Student: The target is a DUF695 domain-containing protein from Nocardioidaceae: MTSLPPVHTQSDLLAVWRQLMEPLGFGGSSVWMLRIQPDRAVVPQVVEIAEVEGPPEPDLTESFAEVLRLLDQDDPGHAYAFLRSRPGTGTADHTDRAWAAFLYDAGRVAGVGVEVVHLATDADVVPLPLDEIGLGRTA

The starting binder is an antibody Fv: VH: QVQLQESGPGLVKPSETLSLTCAVSGYSLSFFRFLGWIRQPPGKGLEWIGSIFSNGETKYNPSLKSRVTISVDTSKNQFSLKLSSVTAADTAVYYCAGNRPHMRAALNWGQGTLVTVSS VL: QSVLTQPPSVSAAPGQKVTISCSGSSSVFDGDYLSWYQQLPGTAPKLLIYDAIIRLSGIPDRFSGSKSGTSATLGITGLQTGDEADYYCGTLDSNGFFVFGGGTKLEIK

A model of the two together, with the target as the first chain:
């Protein structure tokens, strides 16, 4: 069986992203999307948004949220998992955090569940949780 | 670990259809950006036969296009090649290959299988 | 029709360096980067370098890739007799057709 395992925890999602992104080594920057069904099975289709080298434009949030809204209308109750990939071995930088913030914000505006965003570099695959990127709006 | 393995008859008669299957293990074939077939006649270079992309679109080498069909069976994690109306010129080692999402146009290769077209 | 051009052969002594070129039109290099493959006698091709410059994990650092314009180069230093093989470049062209170079036979003398 070649199906990905269901995603119940962040650790499960990290394992899925490692399977998809290893071996590491990136020539450019991309954002990747997986969809997760209400029963937590991974939809067997990954989507790439390539050539995202710089931080997201501030006014892109509503446009991307509309894309997510349309996807949710077709398949209600799905969660969305995103990963940013880029060259270099350094830990998360300003641009990495800006993309994660943008993806979380787009999910919020669209009213869809966004799983913990991940970063893949030439060195590792790591989570970028909302509360670690400066968008934690608890209380 | 991702592995691709070709299977099918090693001998095909002229005018018949060459039919090969590629079994993928360790990875869902749905996650490849594209899957393809390449052949190499004895002592010659590599010739791309065709590809099927994740959106279902196929692209075929124009020199072979009218004779080629590539299809996918996701339930078996396999994809296939059919090449119709074969001649001795179709004798070659046939490779299946897949492009993993972040590796752009790079191919991960199967082991290859020799198909001989002979009367 | 897209074409990638490689020299048919190169040769050098053990311990030396060679370069193998791969050149094409702008339509061949539009959209995706080039990969390099090694084919040892009697074996399947294996990926060495992708995105023109990224060495696959496990490939020795004496293999390197570079790209400029519509040309790419595979460099091999510290040549060993086990490097004697055919080397191919390949890429996906702007129409979604895969293109291979004609191959370069490396002889170690």
């Amino acid at each position: 069986m070649t199906s990905l395992p269901p995603v119940h925890t962040q650790s499960d999602l990290l394992a899925v992203w490692r399977q998809l992104m290893e071996p590491l080594g990136f020539g450019g920057s991309s954002v990747w999307m997986l969809r997760i069904q209400p029963d937590r099975a991974v939809v067997p289709q990954v989507v790439e948004i390539a050539e995202v080298e710089g931080p997201p434009e501030p006014d892109l949030t509503e446009s991307f949220a509309e894309v997510l809204r349309l996807l949710d209308q077709d398949d209600p109750g799905h969660a969305y998992a995103f990963l940013r990939s880029r060259p270099g071995t350094g830990t998360a930088d300003h641009t990495d955090r800006a993309w994660a913030a943008f993806l979380y914000d787009a999910g919020r505006v669209a009213g869809v569940g966004v799983e913990v965003v991940h970063l893949a570099t030439d060195a590792d695959v790591v989570p970028l949780p909302l509360d670690e990127i400066g968008l934690g709006r608890t209380a | 670990q991702v592995q691709l393995q070709e299977s099918g008859p090693g001998l095909v008669k002229p005018s018949e259809t060459l039919s090969l299957t590629c079994a993928v293990s360790g990875y869902s074939l749905s996650f490849f950006r594209f899957l393809g077939w390449i052949r190499q006649p004895p002592g010659k270079g590599l010739e791309w036969i065709g590809s099927i992309f994740s959106n279902g679109e196929t692209k075929y080498n124009p020199s072979l296009k009218s004779r080629v069909t590539i299809s996918v069976d996701t339930s078996k994690n396999q994809f296939s090649l059919k090449l119709s109306s074969v001649t001795a010129a179709d004798t070659a080692v046939y490779y299946c290959a897949g492009n993993r999402p972040h590796m752009r146009a790079a191919l991960n290769w199967g082991q290859g299988t020799l198909v001989t077209v002979s009367s | 029709q897209s074409v990638l051009t490689q020299p048919p052969s190169v040769s050098a002594a053990p311990g030396q360096k060679v370069t193998i070129s791969c050149s094409g039109s702008s339509s061949v290099f539009d959209g995706d980067y080039l990969s390099w493959y090694q084919q040892l006698p009697g074996t399947a091709p294996k990926l060495l370098i992708y995105d023109a410059i990224i060495r696959l994990s496990g490939i020795p650092d004496r293999f390197s890739g570079s790209k400029s314009g519509t040309s790419a180069t595979l460099g091999i230093t510290g040549l060993q007799t086990g490097d004697e093989a055919d080397y191919y470049c390949g890429t996906l062209d702007s129409n979604g057709f895969f293109v291979f170079g004609g191959g370069t036979k490396l002889e170690i003398k």

How does it sit?

Tutor: All structures and binding outcomes here are computed predictions, not measurements. Binder residues carry HC or LC for heavy or light chain, numbered sequentially along each; unprefixed residues are the target's.

HC F31 rests in a largely hydrophobic patch of L4, L20, L34, P44, Q45 and V46, while HC Y27 lies against Q19 and L20. In the third heavy-chain loop, HC R100 hydrogen-bonds to the Q19 and E22 backbone, and HC P101 and HC H102 meet W32. LC Y50, LC I54 and LC L56 line the target loop from P23 to F26.

Student: What do HC S28D and HC R100N do?

Tutor: They are predicted to impair binding, so the start remains our reference, the best design so far. The aspartate gains hydrogen bonds to T2, S3 and Q19, but the shorter, uncharged asparagine keeps only the E22 bond. That loss may outweigh the gains, though neither substitution is isolated.

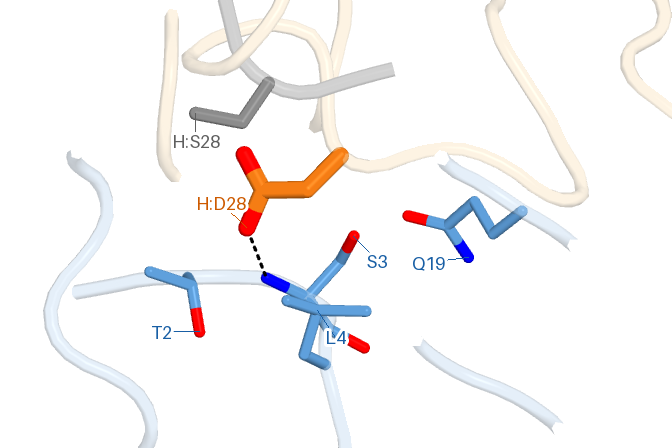
HC S28D near T2, S3, L4 and Q19, with the old side chain gray, the new orange and target residues blue. These views use one predicted model apiece and draw its polar contacts as dashes; a bond that most other predictions lack is treated as absent in the text.

Student: And HC R104H?

Tutor: It ranks higher and becomes the reference. Arginine has no stable contact from this third-loop position, whereas histidine hydrogen-bonds to E48 on a target strand. The compact ring probably places its donor better.

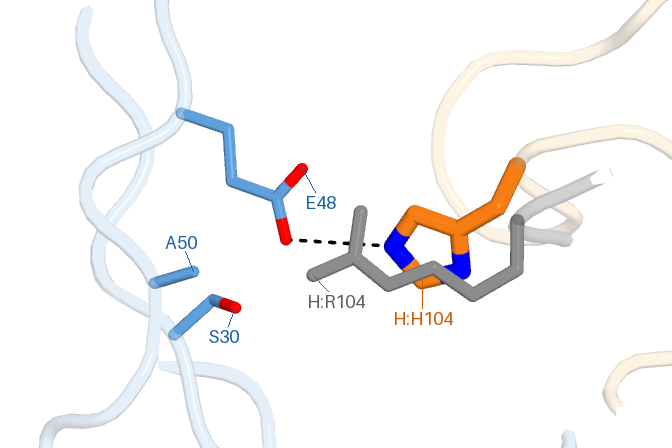
HC R104H beside target S30, E48 and A50.

Student: What about HC F31W, HC R100F and LC I54V?

Tutor: The modelled interface deteriorates sharply. Tryptophan bonds to Q19 but loses V46, and valine loses G25. Phenylalanine touches P23 but cannot donate arginine's hydrogen bonds, a plausible part of the cost.

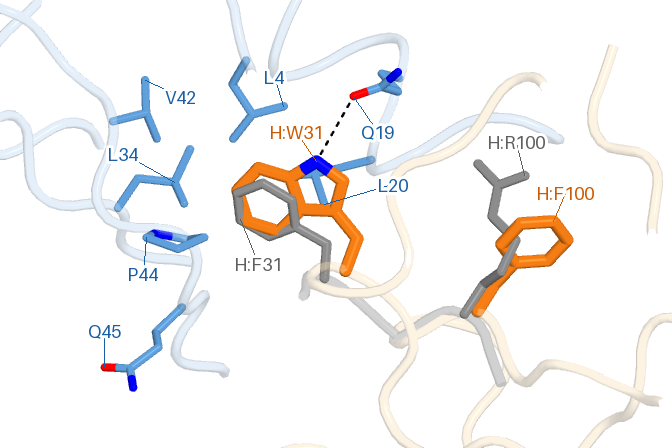
HC F31W and HC R100F with L4, Q19, L20 and P44.

Student: How do HC Y27W and LC I54L fare?

Tutor: This step ranks lower. The larger tryptophan merely keeps Q19 and L20, while leucine retains F26 but loses G25 and G27, suggesting a poorer fit against that loop. The E48 bond also disappears.

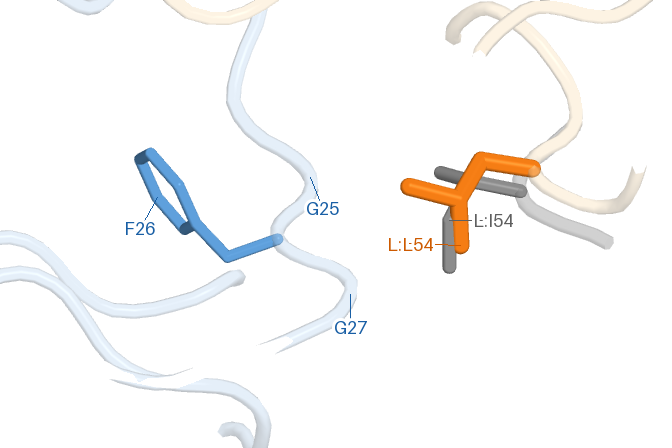
LC I54L beside G25, F26 and G27.

Student: And HC P101T, HC H102F and LC Y50W?

Tutor: They rank far lower, with no reliable pose. In the reference, HC H102 nestles against M21, F26 and W32 while bonding to the M21 and P23 backbone. Phenylalanine cannot make those bonds, but losing proline's rigidity or the framework tyrosine's bond to G25 could matter too.

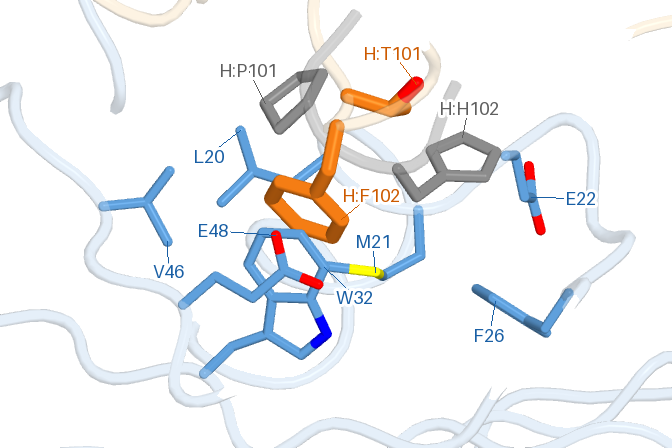
HC H102F and HC P101T, overlaid on the earlier pose, near M21, F26, W32 and V46.

Student: What does HC R100V do alone?

Tutor: It is predicted to impair binding severely. Valine makes no lasting contact, so the Q19 and E22 bonds vanish, as does the bond from HC H104 to E48. This position seems to need a long donor that reaches backbone carbonyls.

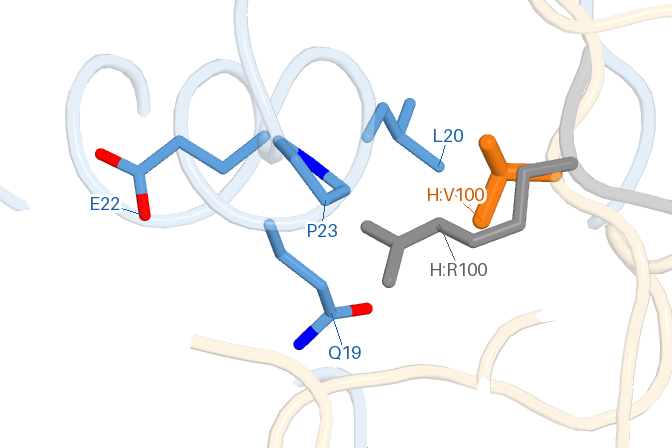
HC R100V with Q19, L20, E22 and P23.

Student: And HC F31S?

Tutor: It ranks much lower, and its placement is uncertain. Small, polar serine presumably leaves the hydrophobic patch around L4 and P44 uncovered.

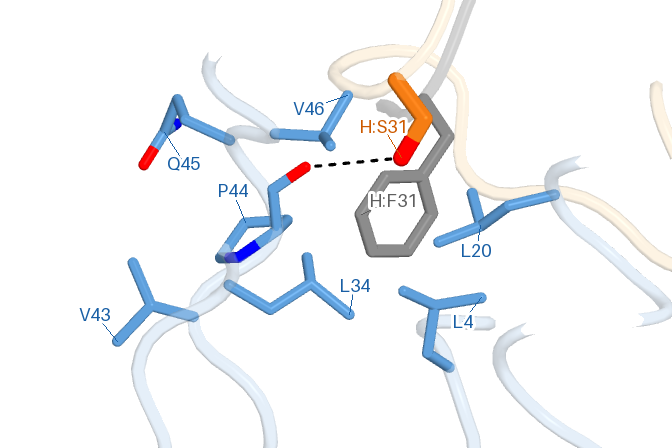
HC F31S among L4, L20, L34 and P44.

Student: What about HC Y27T with LC L56Y?

Tutor: The modelled interface deteriorates. Threonine trades the ring's packing against Q19 and L20 for a Q19 hydrogen bond, and HC R100 loses E22. The new tyrosine touches P23 just as leucine does, apparently adding little.

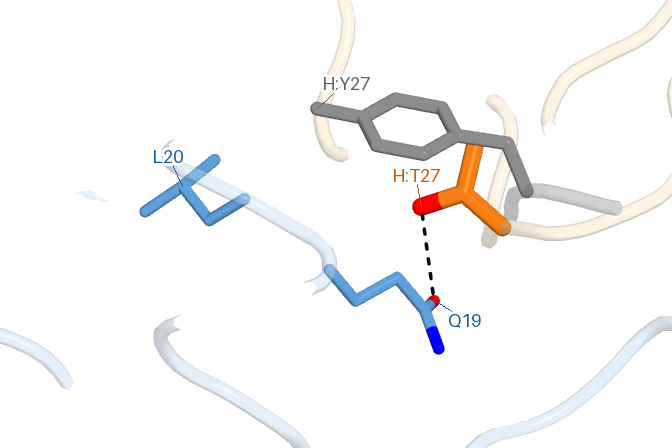
HC Y27T beside Q19 and L20.

Student: How about HC S54N, HC R100K and LC I54V?

Tutor: Together they are predicted to improve binding, and all enter the reference. Lysine, long and positive like arginine, preserves the Q19 and E22 bonds. Asparagine newly grazes P44 and Q45 from the second heavy-chain loop, while valine keeps only G25. These contacts do not clearly explain the gain.

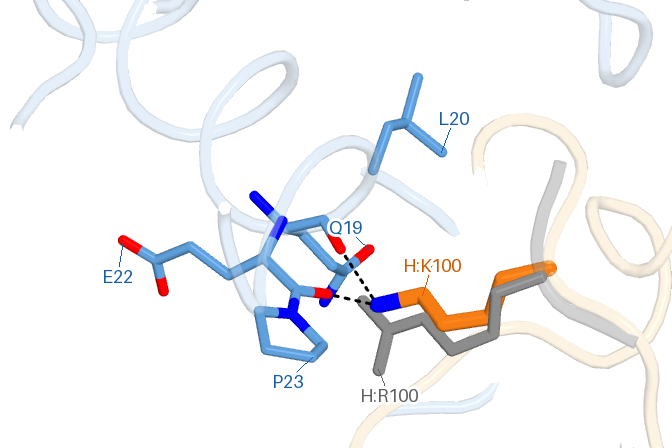
HC R100K with Q19, L20, E22 and P23.

Student: And HC F31N with LC L56F?

Tutor: They rank far lower, leaving no dependable pose. A polar residue again replaces the ring covering the hydrophobic patch, a likely cause, although added bulk beside P23 may contribute.

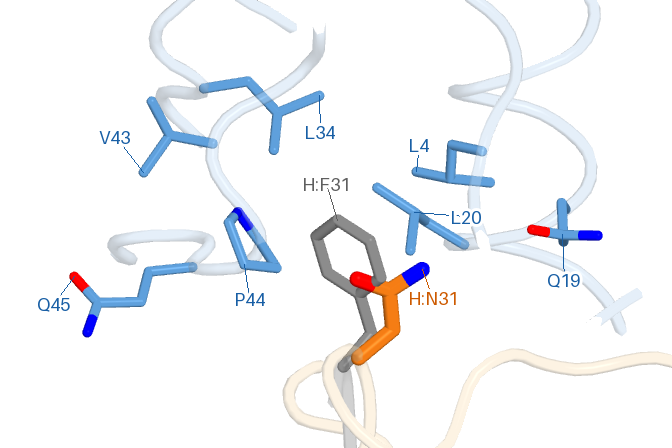
HC F31N, overlaid on the earlier pose, near L4, L20, L34 and P44.

Student: What follows from HC Y27H, HC K100R and LC S57G?

Tutor: This step is predicted to impair binding greatly, and the new contacts cannot be trusted. Arginine serves in earlier references, so suspicion falls more on altered packing against Q19 and L20, or on glycine loosening the light-chain loop.

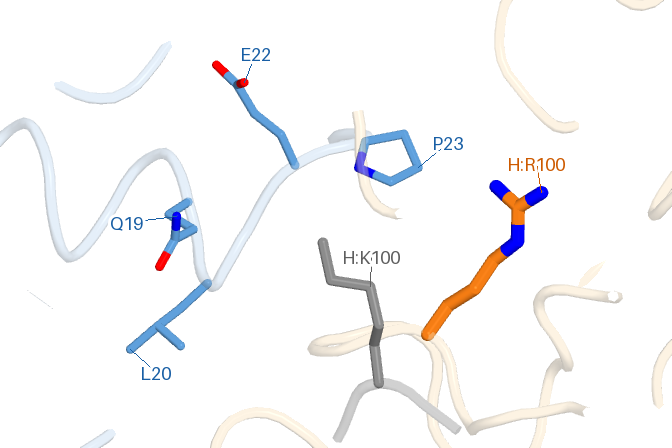
HC K100R, overlaid on the earlier pose, near Q19 and E22.

Student: And HC Y27P, HC S28D and LC L56R?

Tutor: The design ranks much lower and has no convincing placement. Proline removes the ring against L20, aspartate replaces a serine bonded to T2, and arginine puts charge where leucine meets P23. Any could be responsible.

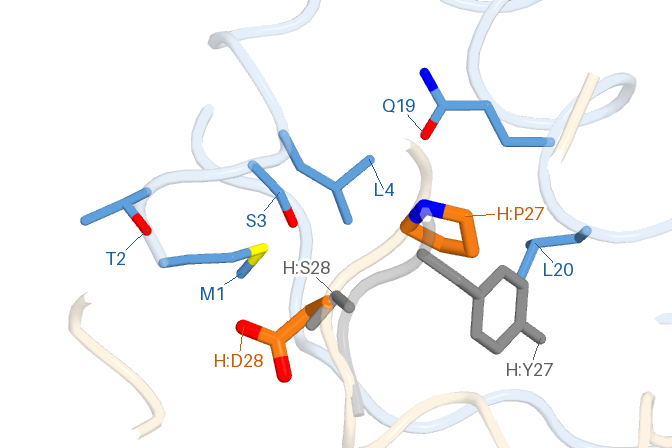
HC S28D and HC Y27P with T2, L4, Q19 and L20.

Student: What about LC V54I and LC L56I?

Tutor: The modelled interface deteriorates markedly. LC I54 regains F26 and G27, and LC I56 keeps P23, yet HC P101 loses V46 and HC H104 loses E48. Small shape changes here may disturb how the heavy chain sits.

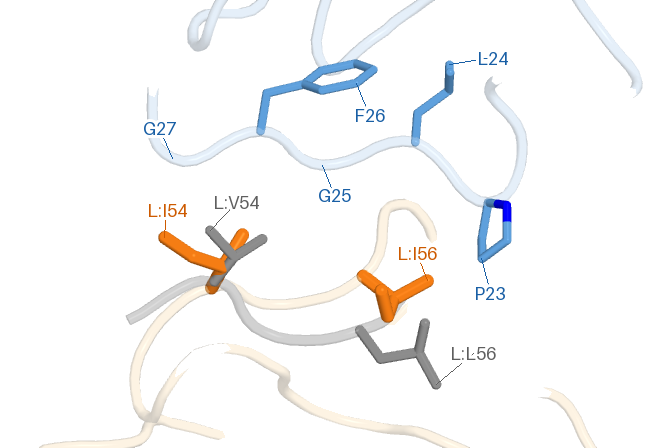
LC V54I and LC L56I along P23 to G27.

Student: How do HC S28A and HC M103R do?

Tutor: They rank far lower. Alanine forfeits the T2 hydrogen bond, and arginine swaps methionine's packing against P23 for bonds to the P23 and G25 backbone. Nearby, HC K100 loses Q19 and HC P101 loses V46. The new bonds apparently fail to compensate.

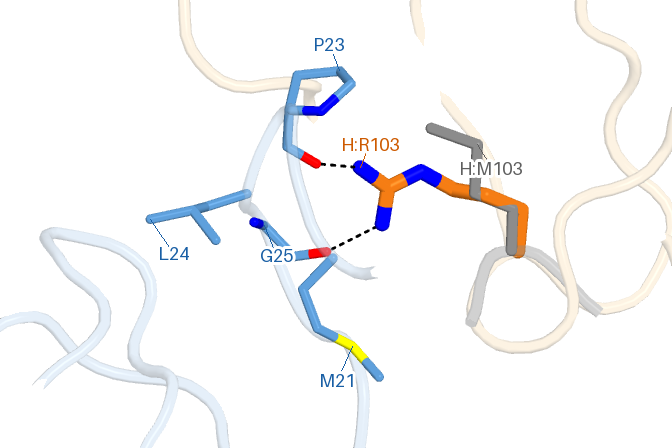
HC M103R beside M21, P23, L24 and G25.

Student: And HC S28L with HC F31S?

Tutor: The modelled interface improves, making this the reference. Leucine replaces the T2 bond with packing across M1, T2, S3, L4 and P44, while serine gives up the ring's contacts and bonds to the P44 backbone. Since HC F31S alone ranks much lower in an earlier background, leucine plausibly supplies the missing hydrophobic cover.

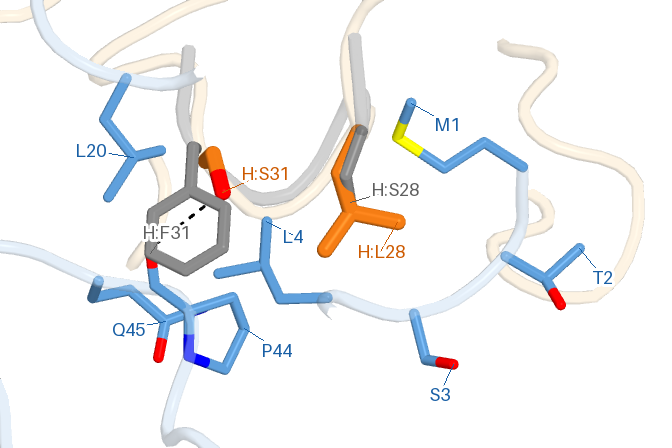
HC F31S and HC S28L with M1 to L4, L20 and P44.

Student: What does HC E57S do?

Tutor: It is predicted to impair binding substantially. Neither residue holds a target contact, yet the pose shifts: HC L28 loses M1, and HC S30 loses P44 and Q45. The glutamate may support the binder's loops indirectly, but the contacts leave this unexplained.

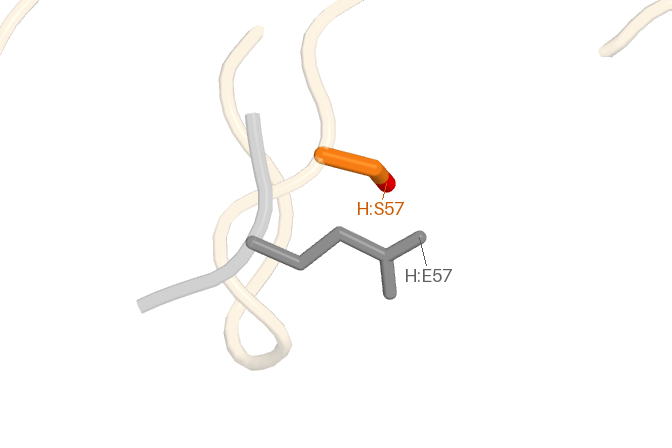
HC E57S, with no target residue close enough to draw.

Student: Which design is best overall?

Tutor: The one carrying HC S28L, HC F31S, HC S54N, HC R100K, HC R104H and LC I54V. It ranks far higher than the start, with a confidently modelled interface: VH: QVQLQESGPGLVKPSETLSLTCAVSGYLLSSFRFLGWIRQPPGKGLEWIGSIFNNGETKYNPSLKSRVTISVDTSKNQFSLKLSSVTAADTAVYYCAGNKPHMHAALNWGQGTLVTVSS VL: QSVLTQPPSVSAAPGQKVTISCSGSSSVFDGDYLSWYQQLPGTAPKLLIYDAIVRLSGIPDRFSGSKSGTSATLGITGLQTGDEADYYCGTLDSNGFFVFGGGTKLEIK

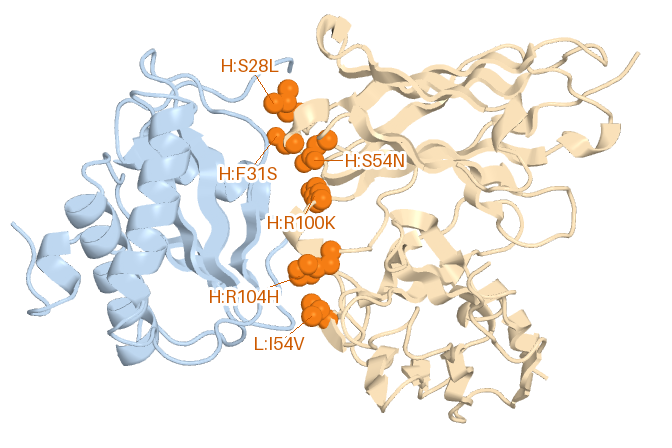
The final complex, with the target pale blue, the binder pale orange and substituted side chains as orange spheres.

Student: So what does this target want from a binder?

Tutor: The predictions favor hydrophobic cover over L4 and P44, from either HC F31 or HC L28 paired with HC S31, and tyrosine at HC 27 against L20. They favor a long, positive donor at HC 100 for the E22 backbone and histidine at HC 104 for E48. Between these, HC P101, HC H102 and HC M103 hold W32, V46 and the P23 loop, while LC Y50, LC V54 and LC L56 also line that loop, though these six are only changed in combinations.

They disfavor short or nonpolar residues at HC 100, stripping the hydrophobic cover without replacing it, and assuming that conservative swaps or noncontacting residues such as HC E57 are free to change.